Mutating a nanobody against a DUF86 domain-containing protein

The target, a DUF86 domain-containing protein from Burkholderiaceae: MPTAGERCEHVLEAIDRISAYVNGSDEQAFLQNDVLRDACYYRFVVIGEAADCLCRDCSNEISQLRGQHPGLAMGLSFAHKLRTRLAHIYHHVDPTIVWATIQKDLPQLRADIIALRSLLP

The starting nanobody, numbered sequentially rather than by an antibody scheme: EVQLVESGGGLVQPGGSLTLSCAASGFTFSWAIMAWYRQAPGKKRELVAGVNSVGLTLYMDSVKGRFTISRDNAKNSVYLQMNSLRAEDTAVYYCAATVAGKGSQTYWGQGTLVTVSS

Folding the sequences together gives this model.
Amino acid sequence: MPTAGERCEHVLEAIDRISAYVNGSDEQAFLQNDVLRDACYYRFVVIGEAADCLCRDCSNEISQLRGQHPGLAMGLSFAHKLRTRLAHIYHHVDPTIVWATIQKDLPQLRADIIALRSLLP
Amino acid sequence: EVQLVESGGGLVQPGGSLTLSCAASGFTFSWAIMAWYRQAPGKKRELVAGVNSVGLTLYMDSVKGRFTISRDNAKNSVYLQMNSLRAEDTAVYYCAATVAGKGSQTYWGQGTLVTVSS
């Protein structure tokens, strides 16, 4: 079983892989490229699974970060909710939602997870 | 300057309904996590519902099925539809925005009082 610190590293690696995959693409290219989307979706499943575990296992550390990283708790919960949808009803997830998540939400999640990792052994 | 202005609070009987609204300005609304929190007298402020930049929602267990959060990015507004209200829902309700880029800060409105009483 991965430690909480290892789960943070899994999230950071997955975010960085998504960033690399979409580098140089726009939304239209993302919508038209099934292989690109499948690669990103798998990384979101990794992120969401780790996020669920971190919510359960790191509540004290997440609470400590509330002042400087107030979006971390909800960000983890939203990541898990997206993973659940992608893992169970893949064809019903609007890919524009996934593209918007990559652009709007992942940079802040990355910063929040770096901060969380710094509190873990 | 970030501003969040709540409205729609009031006195309502048990089983009744109320819609809270929050008008936002001073930040890129469509990128923010928007949320409603509440605080009853003598209690800690607690998250009631949240909606992120892409429309995913979260609810505290005690309000699931009764409350609905929604956002309208064209109007820079977030709403909380409250149905089947109970006495335990009595609280000051606060709109909150968590905004990336400026140190991941949460901004708060002044609050609107909801009283559920016969």

All structures and binding changes described here are computational predictions, not experimental observations.

Trial 1. Mutant: Asn52 to Ile, Leu56 to Ile and Leu58 to Phe; predicted classification: strongly affinity-reducing. In the starting binder, these residues of the CDR2 loop all touch target Phe78, with Leu56 also reaching Leu82 and Arg85, and Leu58 reaching Met74 and Ser77. The variant cannot be placed reliably on the target, so no single mutation can be blamed.

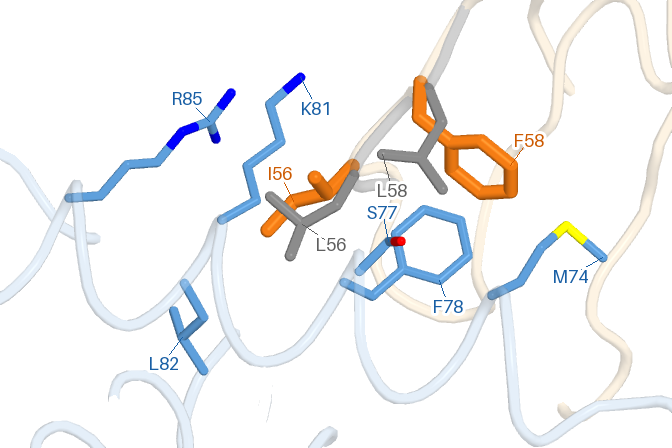
Leu56 to Ile and Leu58 to Phe, overlaid on the earlier pose, with old side chains gray, new ones orange and target residues, including Met74, Phe78 and Arg85, blue. Here and below, any dashes link polar atoms that lie close in one sampled model; the text goes by what most predictions agree on, which may be fewer bonds.

Trial 2. In silico, the variant with Ser53 to Asn, Val54 to Tyr and Thr98 to Gln falls far below the starting design in affinity. Originally, Ser53 hydrogen-bonds to target Asp105, Val54 rests against target Ile97 and Ala100, and Thr98 in CDR3 meets target Pro70. No dependable binding orientation remains, perhaps because the larger replacements crowd the interface.

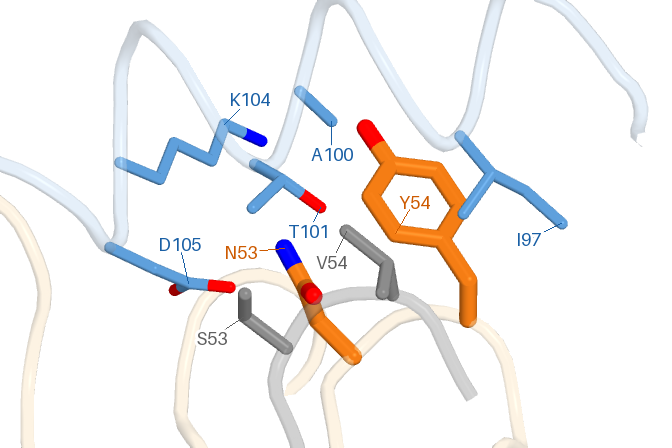
Val54 to Tyr and Ser53 to Asn beside target Ile97, Ala100 and Asp105.

Trial 3. Val54 to Ile leaves the nanobody a much weaker predicted binder. Isoleucine adds only a methylene group, yet the complex loses its well-defined arrangement. Valine probably fits against the helix bearing target Ile97 and Ala100 with little room to spare.

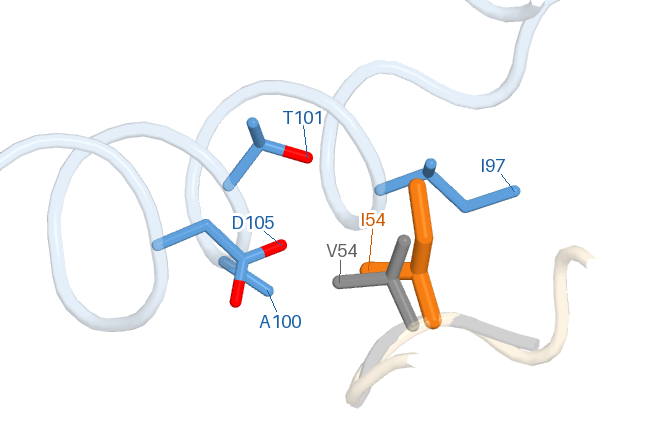
Val54 to Ile near target Ile97, Ala100 and Thr101.

Trial 4. Mutant: Trp31 to Pro, Ala35 to Leu and Asn52 to His; predicted classification: strongly affinity-reducing. The original residues contact target Lys104, Met74 and Phe78, respectively, whereas the variant's placement is uncertain. Proline removes a broad aromatic surface and constrains the CDR1 backbone, but its effect cannot be separated from the other two.

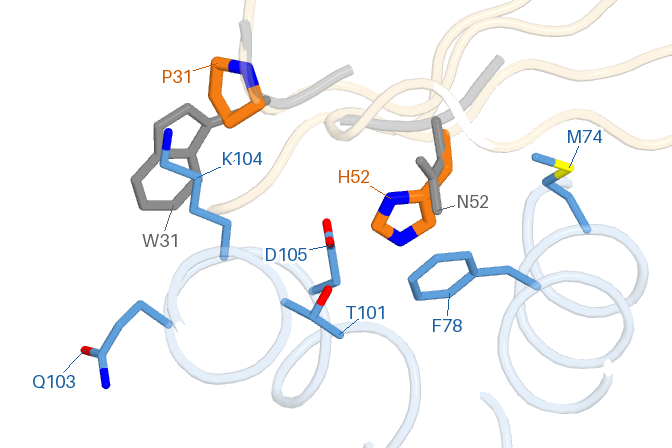
Asn52 to His and Trp31 to Pro with target Met74, Phe78 and Lys104.

Trial 5. With Ser53 to Thr, Leu56 to Tyr and Leu58 to Asp, computed affinity declines sharply from the starting design. Thr53 keeps the hydrogen bond to target Asp105, and Tyr56 forms one to target Ser77 while leaving Leu82 and Arg85. Asp58 retains only target Met74. The binder shifts, bringing Val54 onto target Phe78 but taking its own Ile33 and Asn52 off that ring. The new hydrogen bond may be too little to offset the lost packing.

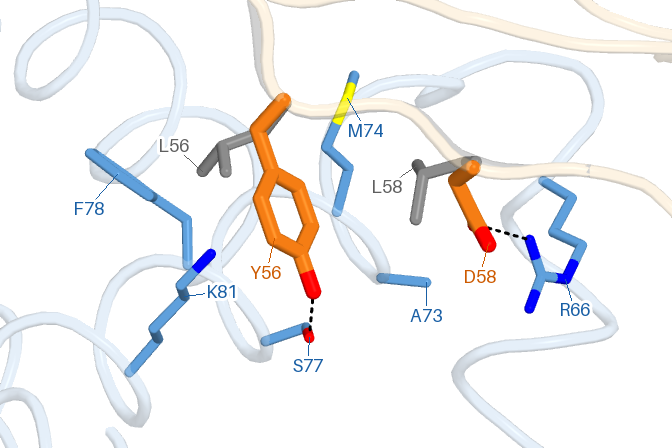
Leu56 to Tyr and Leu58 to Asp near target Met74, Ser77 and Phe78, with the old binder overlaid on the new pose.

Trial 6. Trp31 to Asp, Leu56 to Trp and Ser104 to Ile are predicted to leave a far weaker binder. Beforehand, Trp31 lies against target Lys104, Leu56 lies against target Phe78, and the binder's Ser104 only grazes target Gln68, Pro70 and Gln108. No reliable complex emerges, so the cause is unresolved.

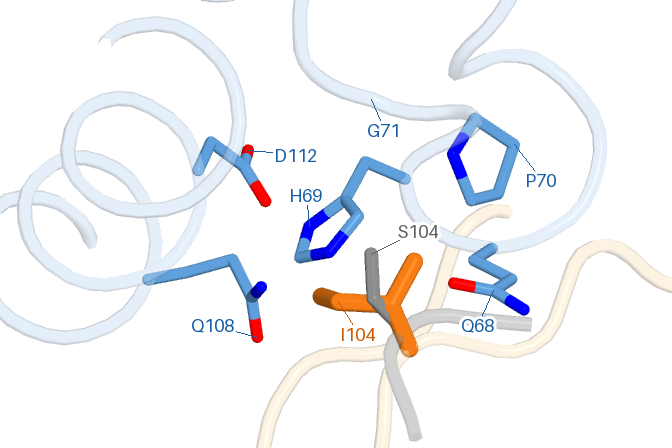
Ser104 to Ile, overlaid on the earlier pose, near target Gln68, Pro70 and Gln108.

Trial 7. Mutant: Ala35 to Val, Leu56 to Glu and Thr106 to Val; predicted classification: affinity-enhancing. Glu56 still touches target Phe78 and forms a salt bridge with Arg85, where leucine offered only nonpolar contact. As the binder shifts, position 35 moves from target Met74 to Pro70, and Val106 touches target Gln68 as well as Pro70. Framework Tyr37 gains contacts with target Arg66 and Pro70, including a hydrogen bond to the proline's backbone, although some packing on Met74 and Phe78 is lost. Charge pairing and fuller coverage of Pro70 may both help, but neither is tested alone. All three mutations are carried forward in the best design so far.

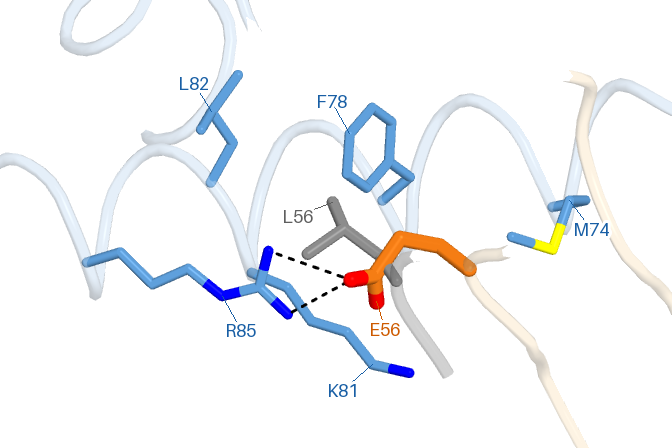
Leu56 to Glu beside target Phe78, Leu82 and Arg85.

Trial 8. In silico, the Thr57 to Ser variant's affinity declines relative to the best design so far. The backbone hydrogen bond to target Lys81 survives, but neighboring binder residue Leu58 loses touch with target Ala73. Threonine's branched side chain may help hold this stretch of CDR2 in shape.

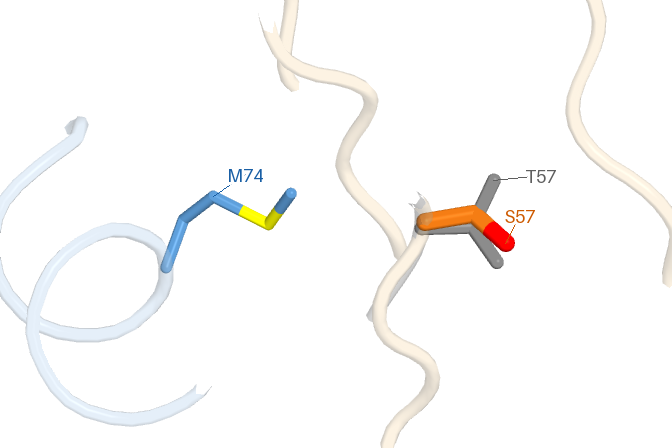
Thr57 to Ser, shown with target Met74.

Trial 9. Ser53 to Arg leaves the nanobody a weaker predicted binder. Serine touches target Lys104 and hydrogen-bonds to Asp105. Arginine makes a salt bridge with Asp105 and a hydrogen bond to the backbone of target Ala100, but brings its positive charge close to Lys104. Meanwhile, Val54 loses target Ile97 and Val106 loses target Gln68. Repulsion and disturbed packing plausibly outweigh the new bonds.

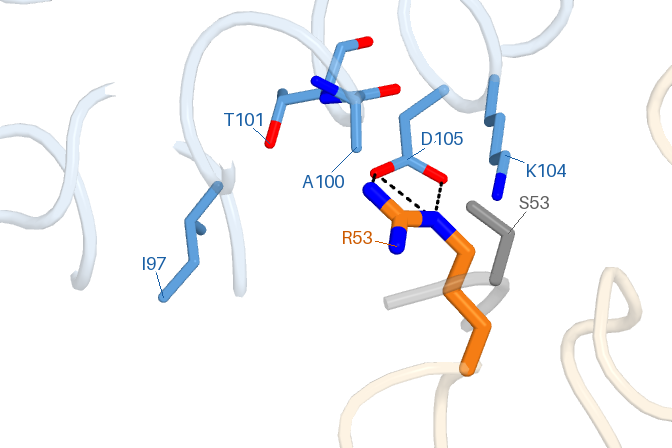
Ser53 to Arg among target Ala100, Lys104 and Asp105.

Trial 10. Mutant: Ile33 to Ala, Ser53 to Lys and binder Ala100 to Lys; predicted classification: strongly affinity-reducing. The mutations shorten a side chain resting on target Met74 and add positive charges at positions near target Lys104. Either could hurt, but without a trustworthy structure for the variant these remain conjectures.

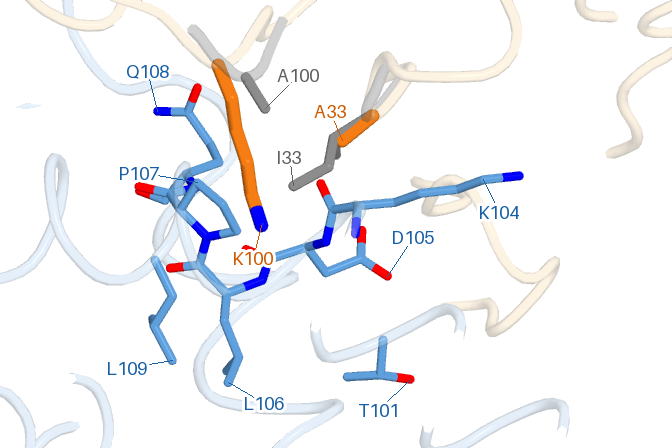
Binder Ile33 to Ala and Ala100 to Lys, overlaid on the earlier pose, with target Lys104, Pro107 and Gln108.

Trial 11. With the binder's Ala100 to Tyr mutation, computed affinity improves over the best design so far. Alanine at this CDR3 position scarcely reaches the target, whereas tyrosine lies against target Pro107 and Gln108. Binder Thr98 also exchanges its contact with target Pro70 for a hydrogen bond to Gln108. The ring appears to cover helix surface that was largely unused, and Tyr100 is carried forward.

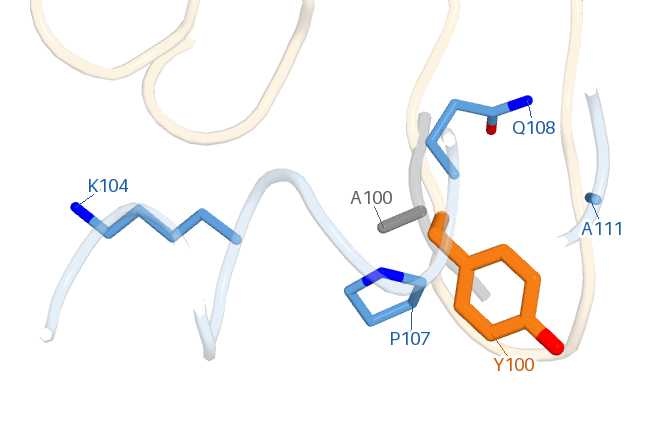
Binder Ala100 to Tyr beside target Pro107, Gln108 and Ala111.

Trial 12. Val54 to Ile, Leu58 to Ser and Thr98 to Leu are expected to leave a much weaker binder. Serine offers less surface to target Ala73, Met74 and Ser77, and a leucine side chain at 98 cannot hydrogen-bond to target Gln108. The variant has no clear placement, but Val54 to Ile did that alone in trial 3, so the other mutations are hard to judge.

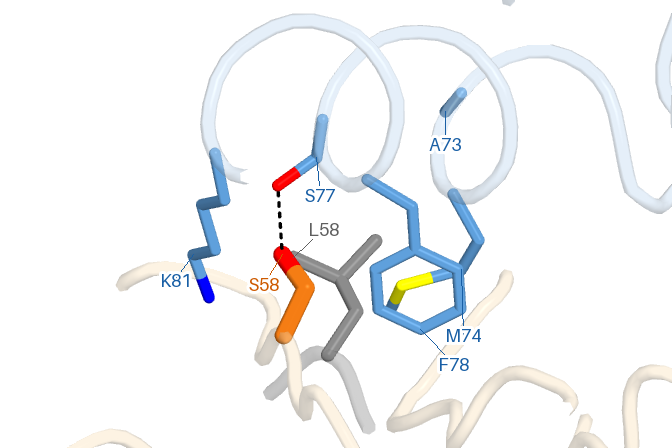
Leu58 to Ser near target Ala73, Met74 and Ser77.

Trial 13. Mutant: Trp31 to Leu, Glu56 to Ile and Tyr100 to Gly; predicted classification: strongly affinity-reducing. Leu31 still meets target Lys104 and Ile56 still meets target Phe78, but the salt bridge to Arg85 disappears. Gly100 merely brushes target Gln108, and Thr98 loses its hydrogen bond there. Undoing interactions gained in trials 7 and 11 probably contributes, in unknown proportions.

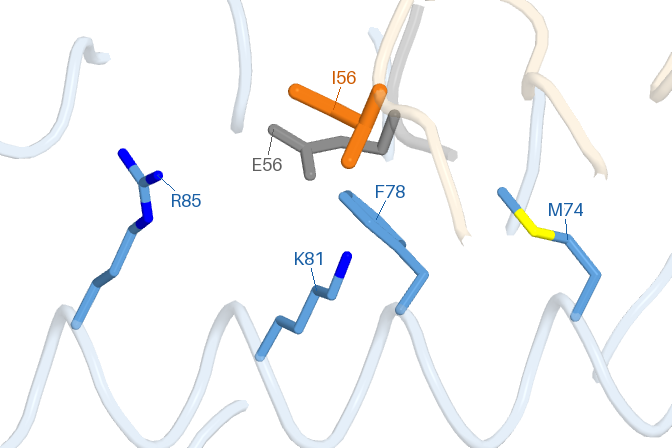
Glu56 to Ile with target Phe78, Lys81 and Arg85.

Trial 14. In silico, the Thr98 to His variant's affinity drops far below that of the best design so far. Threonine touches and hydrogen-bonds to target Gln108. Histidine can also form hydrogen bonds, yet yields no convincing complex. Limited space is a likely reason, consistent with the variants carrying glutamine or leucine here.

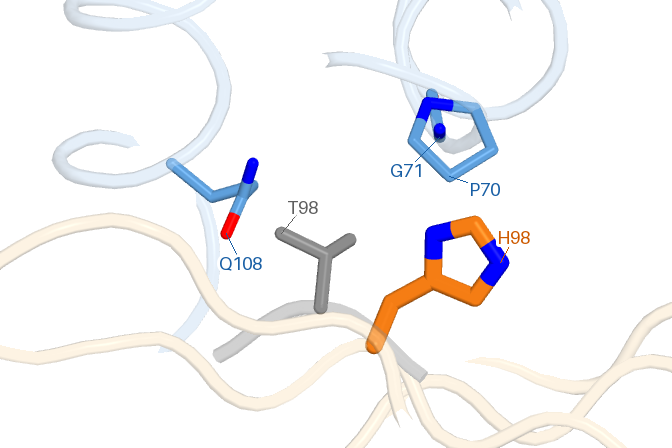
Thr98 to His near target Pro70, Gly71 and Gln108.

Trial 15. Tyr100 to Asn leaves the nanobody a weaker predicted binder. Asparagine still touches target Gln108 but misses Pro107, and binder residues Thr98 and Ser104 both lose their hydrogen bonds to Gln108. This suggests that the ring supports neighboring polar contacts as well as supplying its own packing.

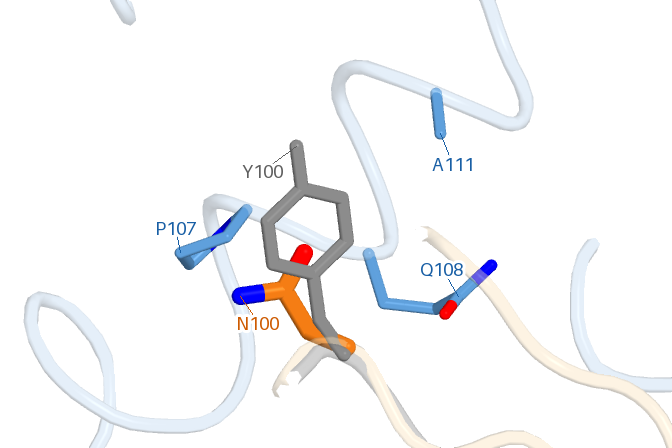
Tyr100 to Asn beside target Pro107, Gln108 and Ala111.

Trial 16. Mutant: Ser53 to Asp, Val54 to Trp and Leu58 to Asn; predicted classification: strongly affinity-reducing. The variant's contacts cannot be assigned reliably. Judging from the earlier structure, Asp53 could repel target Asp105, Trp54 could crowd target Phe78, Ile97 and Ala100, and Asn58 would present a polar group to target Ala73 and Met74.

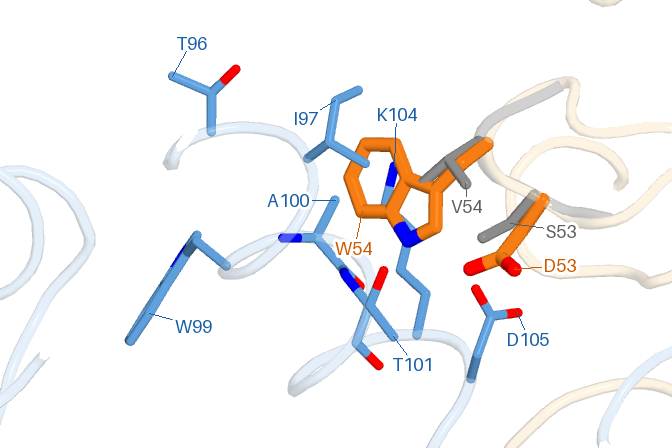
Val54 to Trp and Ser53 to Asp, overlaid on the earlier pose, near target Ile97, Ala100 and Asp105.

The best design overall comes from trial 11 and combines Ala35 to Val, Leu56 to Glu, Ala100 to Tyr and Thr106 to Val. It is predicted to bind far better than the starting nanobody, through a confidently modelled interface.

Its sequence: EVQLVESGGGLVQPGGSLTLSCAASGFTFSWAIMVWYRQAPGKKRELVAGVNSVGETLYMDSVKGRFTISRDNAKNSVYLQMNSLRAEDTAVYYCAATVYGKGSQVYWGQGTLVTVSS

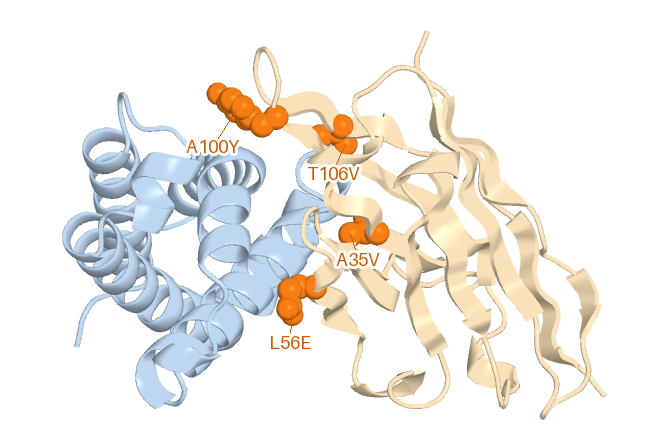
The whole final complex, with the target pale blue, the binder pale orange and side chains that differ from the start as orange spheres.

Against this largely helical site, the predictions favor a CDR2 with a small hydrogen-bonding serine at 53 for target Asp105 and a compact valine at 54 for target Phe78, Ile97 and Ala100. They also favor glutamate at 56 opposite target Arg85, threonine at 57, and leucine at 58 over target Ala73 and Met74. In CDR1, Trp31 and Ile33 supply nonpolar surface for target Lys104 and Met74.

Around the target's loop residue Pro70, the favored arrangement gathers binder Val35 and Val106 with framework Tyr37 and Trp108, although the two valines and Glu56 are supported only as a group. At target Pro107 and Gln108, the predictions prefer a tyrosine ring at binder position 100, with small polar residues at 98 and 104 hydrogen-bonding to the glutamine.

The predictions argue most clearly against enlarging binder positions 54 and 98. They also disfavor placing a long, positively charged side chain at 53 beside target Lys104, trimming Thr57, or giving up the ring at 100. A new hydrogen bond or salt bridge may bring no predicted gain when the packing around it suffers.